The target was a DUF1840 domain-containing protein from Gammaproteobacteria.

Target sequence: MLVTFETQAHANITMFGEVAVTLLKLMGLSGTVPGALLAADVPAALERLRQAVAEQSDVPLDPAREPAAKDTGEERHVSLGHRALPLIKLLEDAAAAGQNVMWDNP

Starting nanobody, numbered sequentially along the chain: EVKLVESGGGLVQPGGSLRLSCAASGFTISDYLSGWYRQTPGKQRDLVADIDPNGRPFYGDSVKGRFTISRDNTKNTVYLQMNSLKPEDTAVYYCAASAVLSGGARYWGQGTQVTVSS

Here is the predicted structure of the unmutated complex.
Amino acid sequence: MLVTFETQAHANITMFGEVAVTLLKLMGLSGTVPGALLAADVPAALERLRQAVAEQSDVPLDPAREPAAKDTGEERHVSLGHRALPLIKLLEDAAAAGQNVMWDNP
Amino acid sequence: EVKLVESGGGLVQPGGSLRLSCAASGFTISDYLSGWYRQTPGKQRDLVADIDPNGRPFYGDSVKGRFTISRDNTKNTVYLQMNSLKPEDTAVYYCAASAVLSGGARYWGQGTQVTVSS
């Protein structure tokens, strides 16, 4: 299952549904797909996601730690924070622009 | 049974006006983030305007100042007033309603054609 996040303030982001549901729950939401987050609620959801990612300690918020790894398999997919970074950026742009965020199966 | 039914589309000259209506049945539209998207062939649907449960409107950059979204809760209907229409506004317009906070449902109408041409 794939989930696409959409806002007027950023290009769409698509990820595996299991990852998306996990991130939605870290944002303080039910994790139901499809769904929407009103512009007024985006800053609080972003803060919750940032806090959750920071508590993982091994999660880089620095994109430089995410170069394409040559190793096969799971090391390049280990970090929840690595998978959260595109969504964090989308939420930052939505919050700054005062825009709603929506997600759905493509 | 849940439905969204659009009406009000048609052919209009540049500079003209149209009013779209989206009548909802089977759910209370004012509980949803609802509004219009538009789509031209070969492109993704773009948000035109939304209105949230508190009545706060949101507009795409290309329609700000020309389009006005509104909602009549007694008729369970969302409206899009389109003024100063341009050929670039030609598209199929879809009504949509998305559940908020809890997630779970997003409804689409079948679309209504708007054509702006001399």

All structures and binding effects described here were computed, and it would take experiments to confirm them.

The P53I/F58R mutant ranked worse than the starting design. In the binder's CDR2, Pro53 had rested against target Leu38, and Phe58 against target Ala39 and Asn100. The mutant could not be placed reliably on the target, so its new contacts were unknown. Losing either the rigid proline or the flat aromatic ring may have disturbed the fit, but the two effects could not be separated.

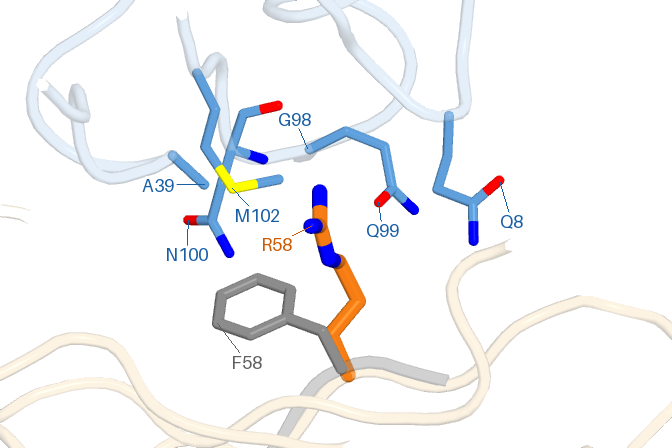
F58R laid onto the earlier design's pose near target Ala39, Gln99 and Asn100, with the old side chain gray, the new one orange and target residues blue. Dashes in these pictures mark polar contacts in a single prediction; the text follows the consensus of the predictions, so the two can differ.

F58R/A99L was predicted to bind more weakly than the start. Besides replacing Phe58, it enlarged CDR3 Ala99, whose backbone had formed a hydrogen bond with the backbone of target Ala36. No dependable model of the complex emerged. Leucine can make the same backbone bond, but its bulk might hinder so close an approach. Arg58 was common to this mutant and the previous one, which made it a suspect without isolating its effect.

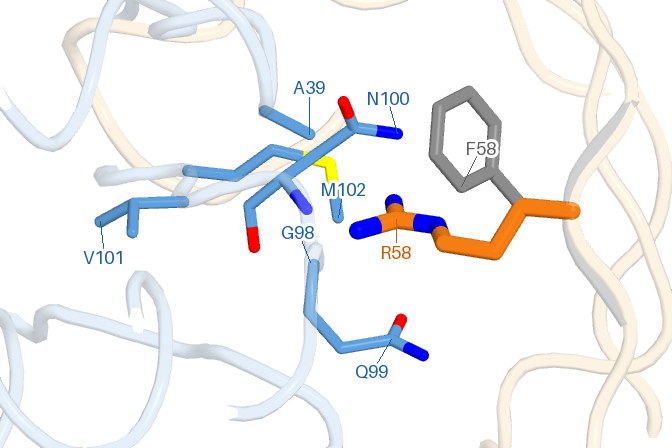
F58R superimposed on the earlier design's pose, beside target Ala39, Asn100 and Val101.

The CDR3 pair S102R/G104H was computed to be unfavorable relative to the start. Binder Ser102 had only grazed target Ser30, while binder Gly104 had shared a backbone hydrogen bond with target Pro34. Larger side chains could have changed how the loop lay against the target, although the mutant's position was too uncertain to show this.

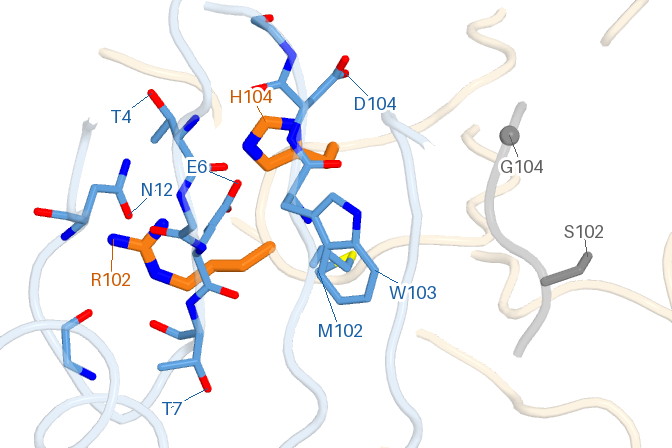
S102R/G104H laid onto the earlier design's pose, with target Glu6, Met102, Trp103 and Asp104 among the residues drawn.

R106K, a single edit in CDR3, ranked worse, and the start remained the best design so far. Binder Arg106 had lain against target Pro34 and formed a salt bridge with target Asp104. The lysine mutant had no trustworthy binding geometry. Since the positive charge was retained, the result suggested that arginine's reach and flat guanidinium group mattered, perhaps by letting one side chain meet both a proline ring and a carboxylate.

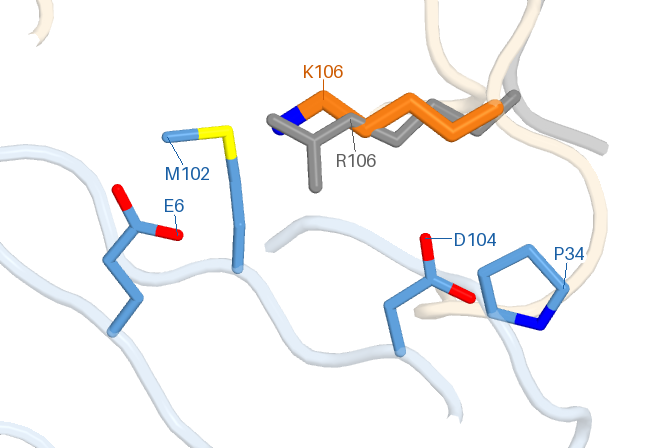
R106K overlaid on the earlier design's pose, near target Glu6, Pro34 and Asp104.

With F58Q, the nanobody was predicted to bind more tightly than the start. Where Phe58 had leaned on target Ala39 and Asn100, Gln58 lay against target Gln99 and Asn100 and hydrogen-bonded to the Asn100 backbone. Binder Arg56 also gained a hydrogen bond to the backbone of target Gly98. This polar target loop appeared to suit an amide, which can engage backbone groups that a phenyl ring leaves unpaired. F58Q was carried forward.

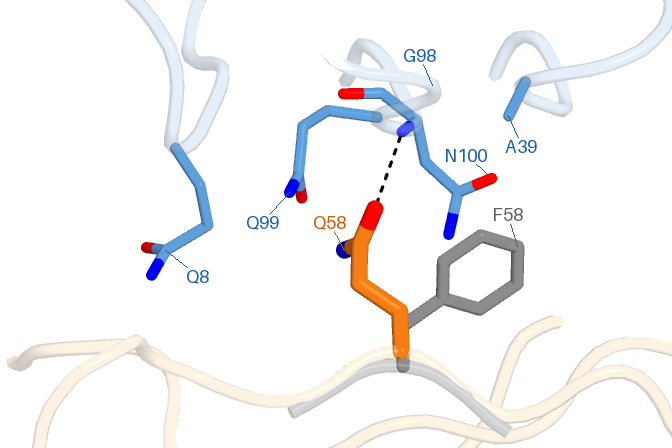
F58Q beside target Ala39, Gly98, Gln99 and Asn100.

Adding R56Q/G103N left the ranking about the same. In CDR2, Gln56 lost arginine's hydrogen bond to target Gly98 and found no lasting replacement. In CDR3, Asn103 brushed target Thr32, much as glycine had. The Arg56 bond therefore seemed dispensable, unless the two edits offset each other. Neither was kept.

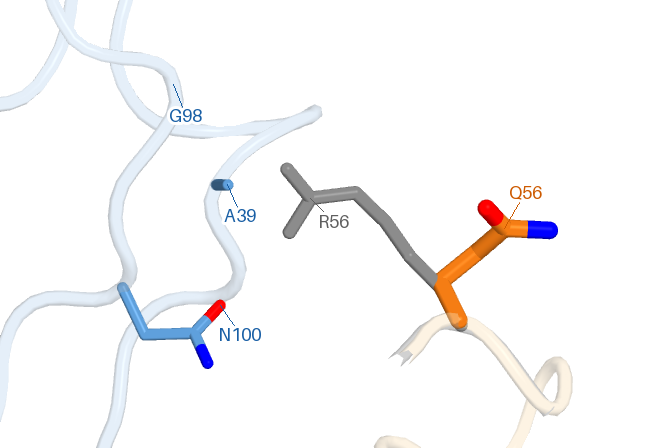
R56Q near target Ala39, Gly98 and Asn100.

L33E/G104A ranked far worse than the F58Q design. Leu33 in CDR1 had nestled among target Leu38, Asn100 and Met102, whereas binder Gly104 had only skimmed target Thr32, Val33 and Pro34. The mutant gave no credible bound arrangement. Placing a carboxylate against leucine and methionine was a plausible cost, since a charge loses water there with little in return, but the alanine could also have contributed.

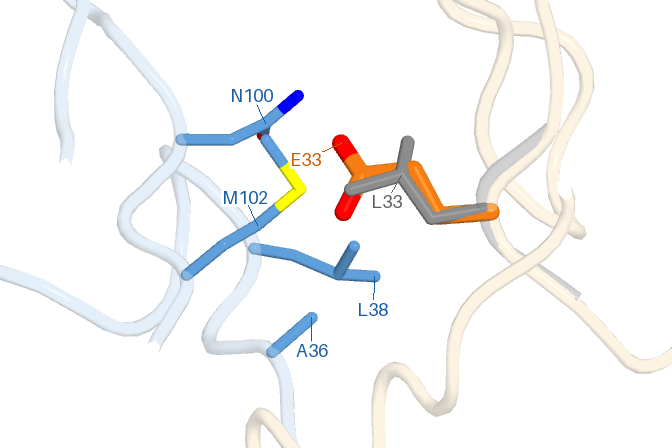
L33E laid onto the earlier design's pose among target Leu38, Asn100 and Met102.

V100F alone was computed to be strongly unfavorable. Val100 in CDR3 had sat against target Leu38, and with phenylalanine there the binder's placement became uncertain. Both side chains are hydrophobic, so size or shape was the likely problem: the space beside Leu38 seemed to accept a compact branched residue better than a ring.

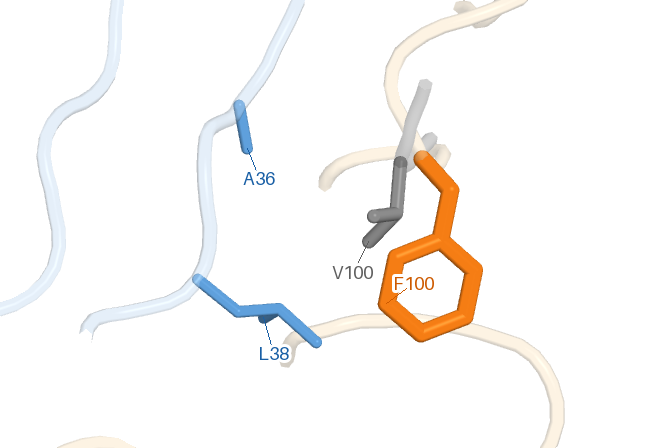
V100F next to target Ala36 and Leu38.

The Q58T/V100Y mutant was predicted to bind much more weakly than the best design so far. It replaced both the glutamine that had engaged target Gln99 and Asn100 and the valine beside target Leu38, and its own contacts could not be established. Threonine may have been too short to reach the Asn100 backbone. Given the V100F result, however, an aromatic ring at binder position 100 could have been enough to explain the loss.

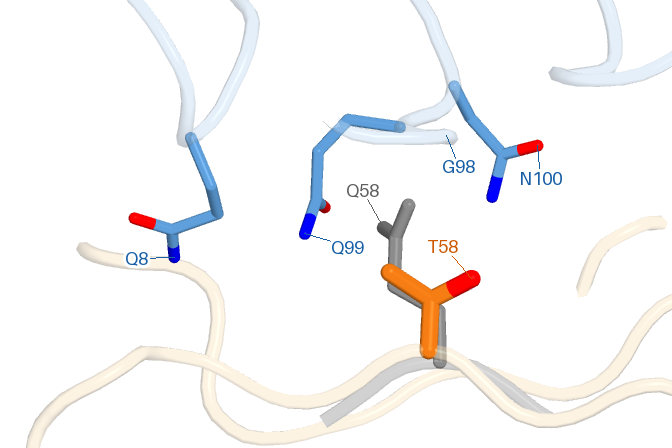
Q58T beside target Gly98, Gln99 and Asn100.

D50I/L101I also ranked far worse than the F58Q design. Asp50 in CDR2 had made only marginal contact with target Asn100, as had Leu101 in CDR3 with target Leu29, Ser30, Thr32 and Ala36. Those faint contacts did not explain so large a drop, and the mutant yielded no reliable complex to inspect.

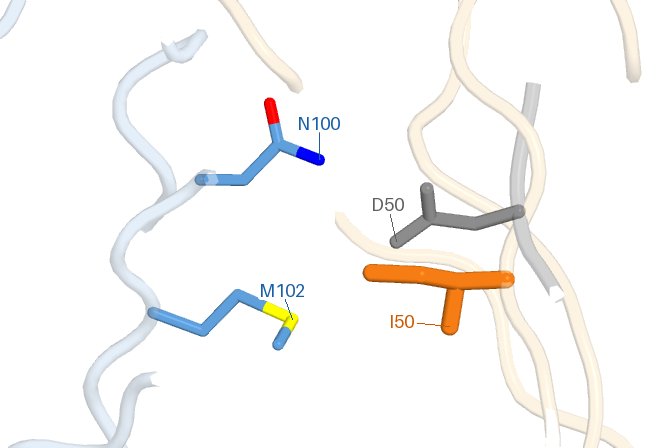
D50I near target Asn100 and Met102.

L101D/S102D ranked far better than the F58Q design. In place of leucine's glancing contacts, binder Asp101 settled against target Leu29 and hydrogen-bonded to both the side chain and the backbone of target Ser30. Its own backbone bonded to target Thr32 and to the backbone of target Ala36. Binder position 102 went from no persistent contact to a light touch on target Ser30 and Thr32, while binder Tyr37 lost its contact with target Met102. A short carboxylate suits a loop offering hydroxyl and backbone donors, so the contacts pointed to Asp101, though this mutant did not isolate it. Both edits were carried forward.

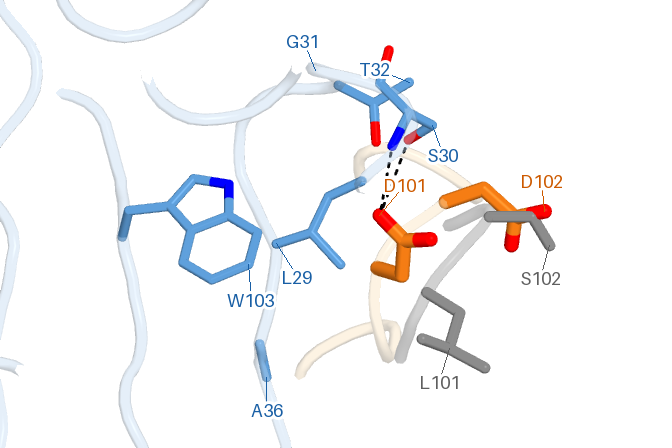
L101D/S102D with target Leu29, Ser30, Thr32 and Ala36.

On that background, G104T was computed to be highly unfavorable. Binder Gly104 had lightly touched target Thr32, Val33 and Pro34, and threonine retained only the touch on Pro34. The contact change was small for such an outcome. One possibility was that a side chain branching right beside the backbone disfavored the shape CDR3 needed.

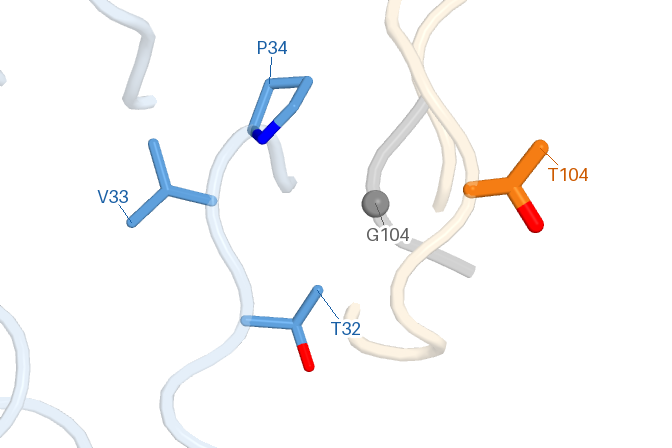
G104T alongside target Thr32, Val33 and Pro34.

For Q58K/V100F, predicted binding was much weaker than for the best design so far. Binder Gln58 had contacted target Gln99 and bonded to the backbone of target Asn100, and binder Val100 had still rested on target Leu38. The mutant could not be positioned with confidence. The result agreed with the earlier penalty for V100F alone, leaving the effect of lysine unresolved.

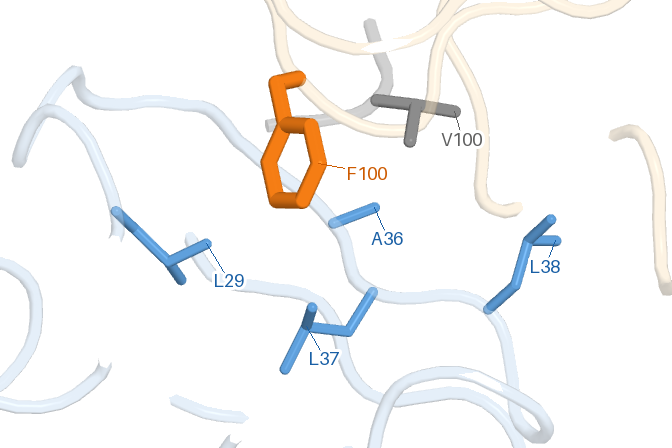
V100F near target Leu29, Ala36, Leu37 and Leu38.

Q58F/D101M ranked worse and was not kept. The restored Phe58 lay against target Ala39, Gln99 and Asn100 but lacked glutamine's hydrogen bond. Binder Met101 preserved the contact with target Leu29 and the backbone bond with target Ala36, while losing the bonds to target Ser30 and Thr32. Elsewhere, binder Tyr37 gained a hydrogen bond to target Glu6, and binder Asp52 lost contact with target Leu38. Both edits gave up polar bonds for nonpolar contact, which together appeared to be a poor exchange at these target loops.

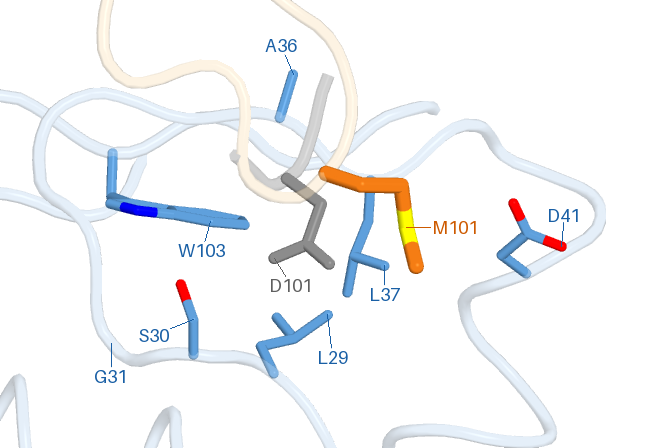
D101M among target Leu29, Ser30, Ala36 and Trp103.

The D102P/G104R mutant was predicted to bind more tightly than the best design so far. Binder Pro102 only brushed target Ser30 and Thr32, as aspartate had, but Arg104 made firm contact with target Thr32 and Val33, which glycine had merely skimmed. Binder Asp101 also reached target Trp103, and the backbone of binder Gly103 gained a hydrogen bond to target Thr32. Proline may have steadied the loop while arginine's long, flexible chain added contact surface. Position 104 could evidently hold a large residue in this setting, and both edits were carried forward.

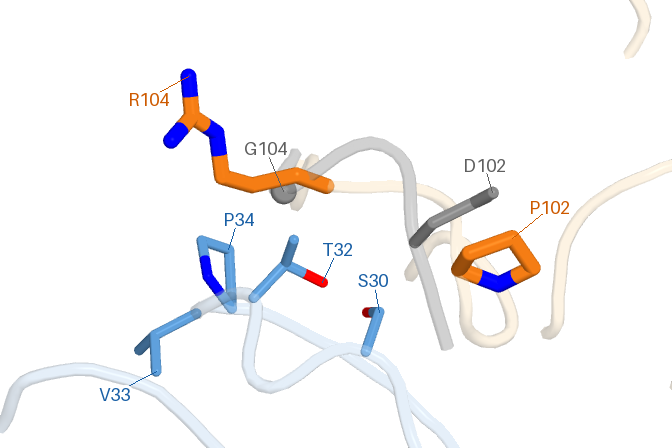
D102P/G104R beside target Ser30, Thr32, Val33 and Pro34.

P102Q ranked far worse than that design. Glutamine made the same slight contacts with target Ser30 and Thr32, but the interface shifted around it. Binder Asp101 lost target Trp103, and binder Arg104 lost target Val33. New hydrogen bonds from the Asp101 backbone to target Ser30 and Thr32 did not compensate, nor did a contact between binder Leu33 and target Leu38. This single edit suggested that proline's value lay in shaping the loop for its neighbors.

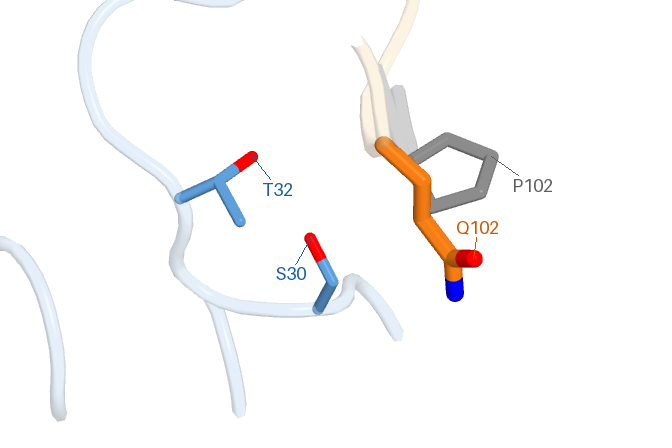
P102Q near target Ser30 and Thr32.

D101G was computed to be very unfavorable. Binder Asp101 had rested against target Leu29 and Trp103, bonded to the side chain and backbone of target Ser30, and paired its backbone with that of target Ala36. With glycine, no dependable bound position was found. This edit isolated the importance of Asp101, although added loop flexibility may have compounded the loss of its side chain.

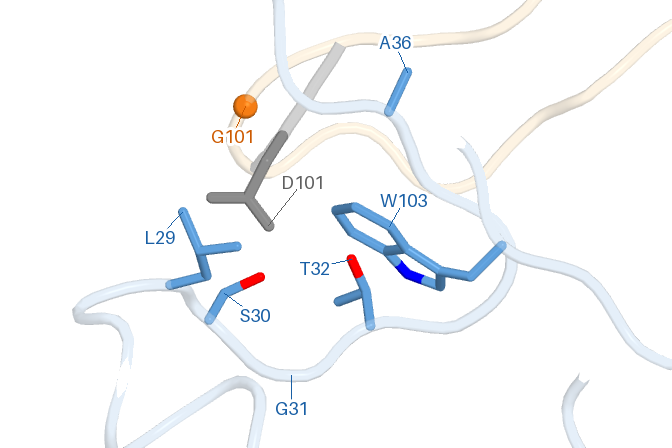
D101G with target Leu29, Ser30, Ala36 and Trp103.

D50E/V100Y was predicted to bind far more weakly than the best design so far. Binder Asp50 had been at the edge of contact with target Asn100 and Met102, and binder Val100 had sat on target Leu38. The mutant's geometry was too uncertain to interpret. The loss matched every other mutant with an aromatic residue at binder position 100, so it said little about glutamate at position 50.

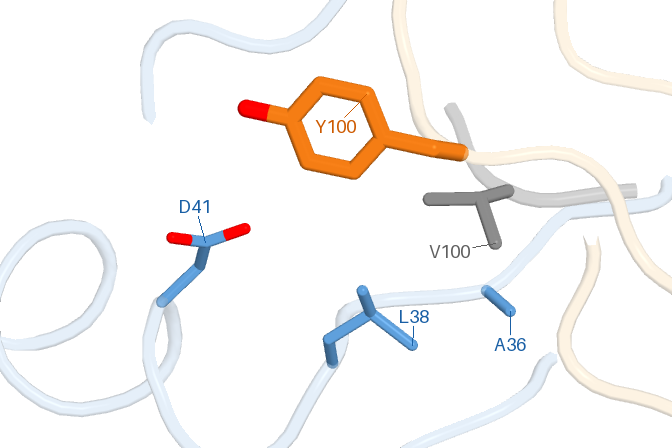
V100Y beside target Ala36, Leu38 and Asp41.

The best design overall was the one produced by D102P/G104R. Relative to the start it carried F58Q/L101D/S102P/G104R, ranked far better and had a confidently predicted interface.

Final sequence: EVKLVESGGGLVQPGGSLRLSCAASGFTISDYLSGWYRQTPGKQRDLVADIDPNGRPQYGDSVKGRFTISRDNTKNTVYLQMNSLKPEDTAVYYCAASAVDPGRARYWGQGTQVTVSS

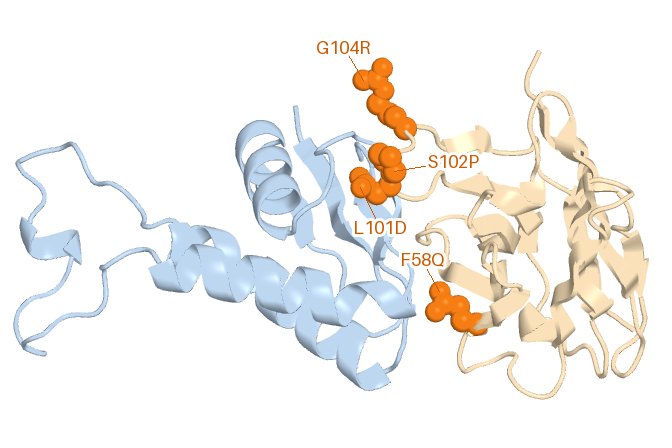
The whole final complex, with the target pale blue, the binder pale orange and the side chains that differ from the start shown as orange spheres.

The predictions favored a binder with compact nonpolar residues at the target's hydrophobic positions and polar partners for its loops. Binder Val100 and Pro53, joined by Asp52, surrounded target Leu38, while binder Leu33 covered target Asn100 and Met102 and framework Leu47 met target Gln8. In CDR3, the preferred residues were aspartate at 101 to bond with target Ser30, proline at 102, probably for loop shape, and, alongside that proline, arginine at 104 against target Thr32 and Val33. Backbone bonds tied binder Ala99 and Asp101 to target Ala36. Arginine was preferred to lysine at binder position 106, where it ended up bridging target Glu6 and Asp104. Glutamine was preferred to phenylalanine at 58, although only its contact with target Gln99 persisted in the final model.

The predictions argued most clearly against aromatic residues at binder position 100, glycine at 101, glutamine in place of Pro102 and threonine at 104. A negative charge at 33, a positive charge at 58 and replacements of Asp50 were also found in poorer mutants, but only together with other edits, so the case against them was less certain.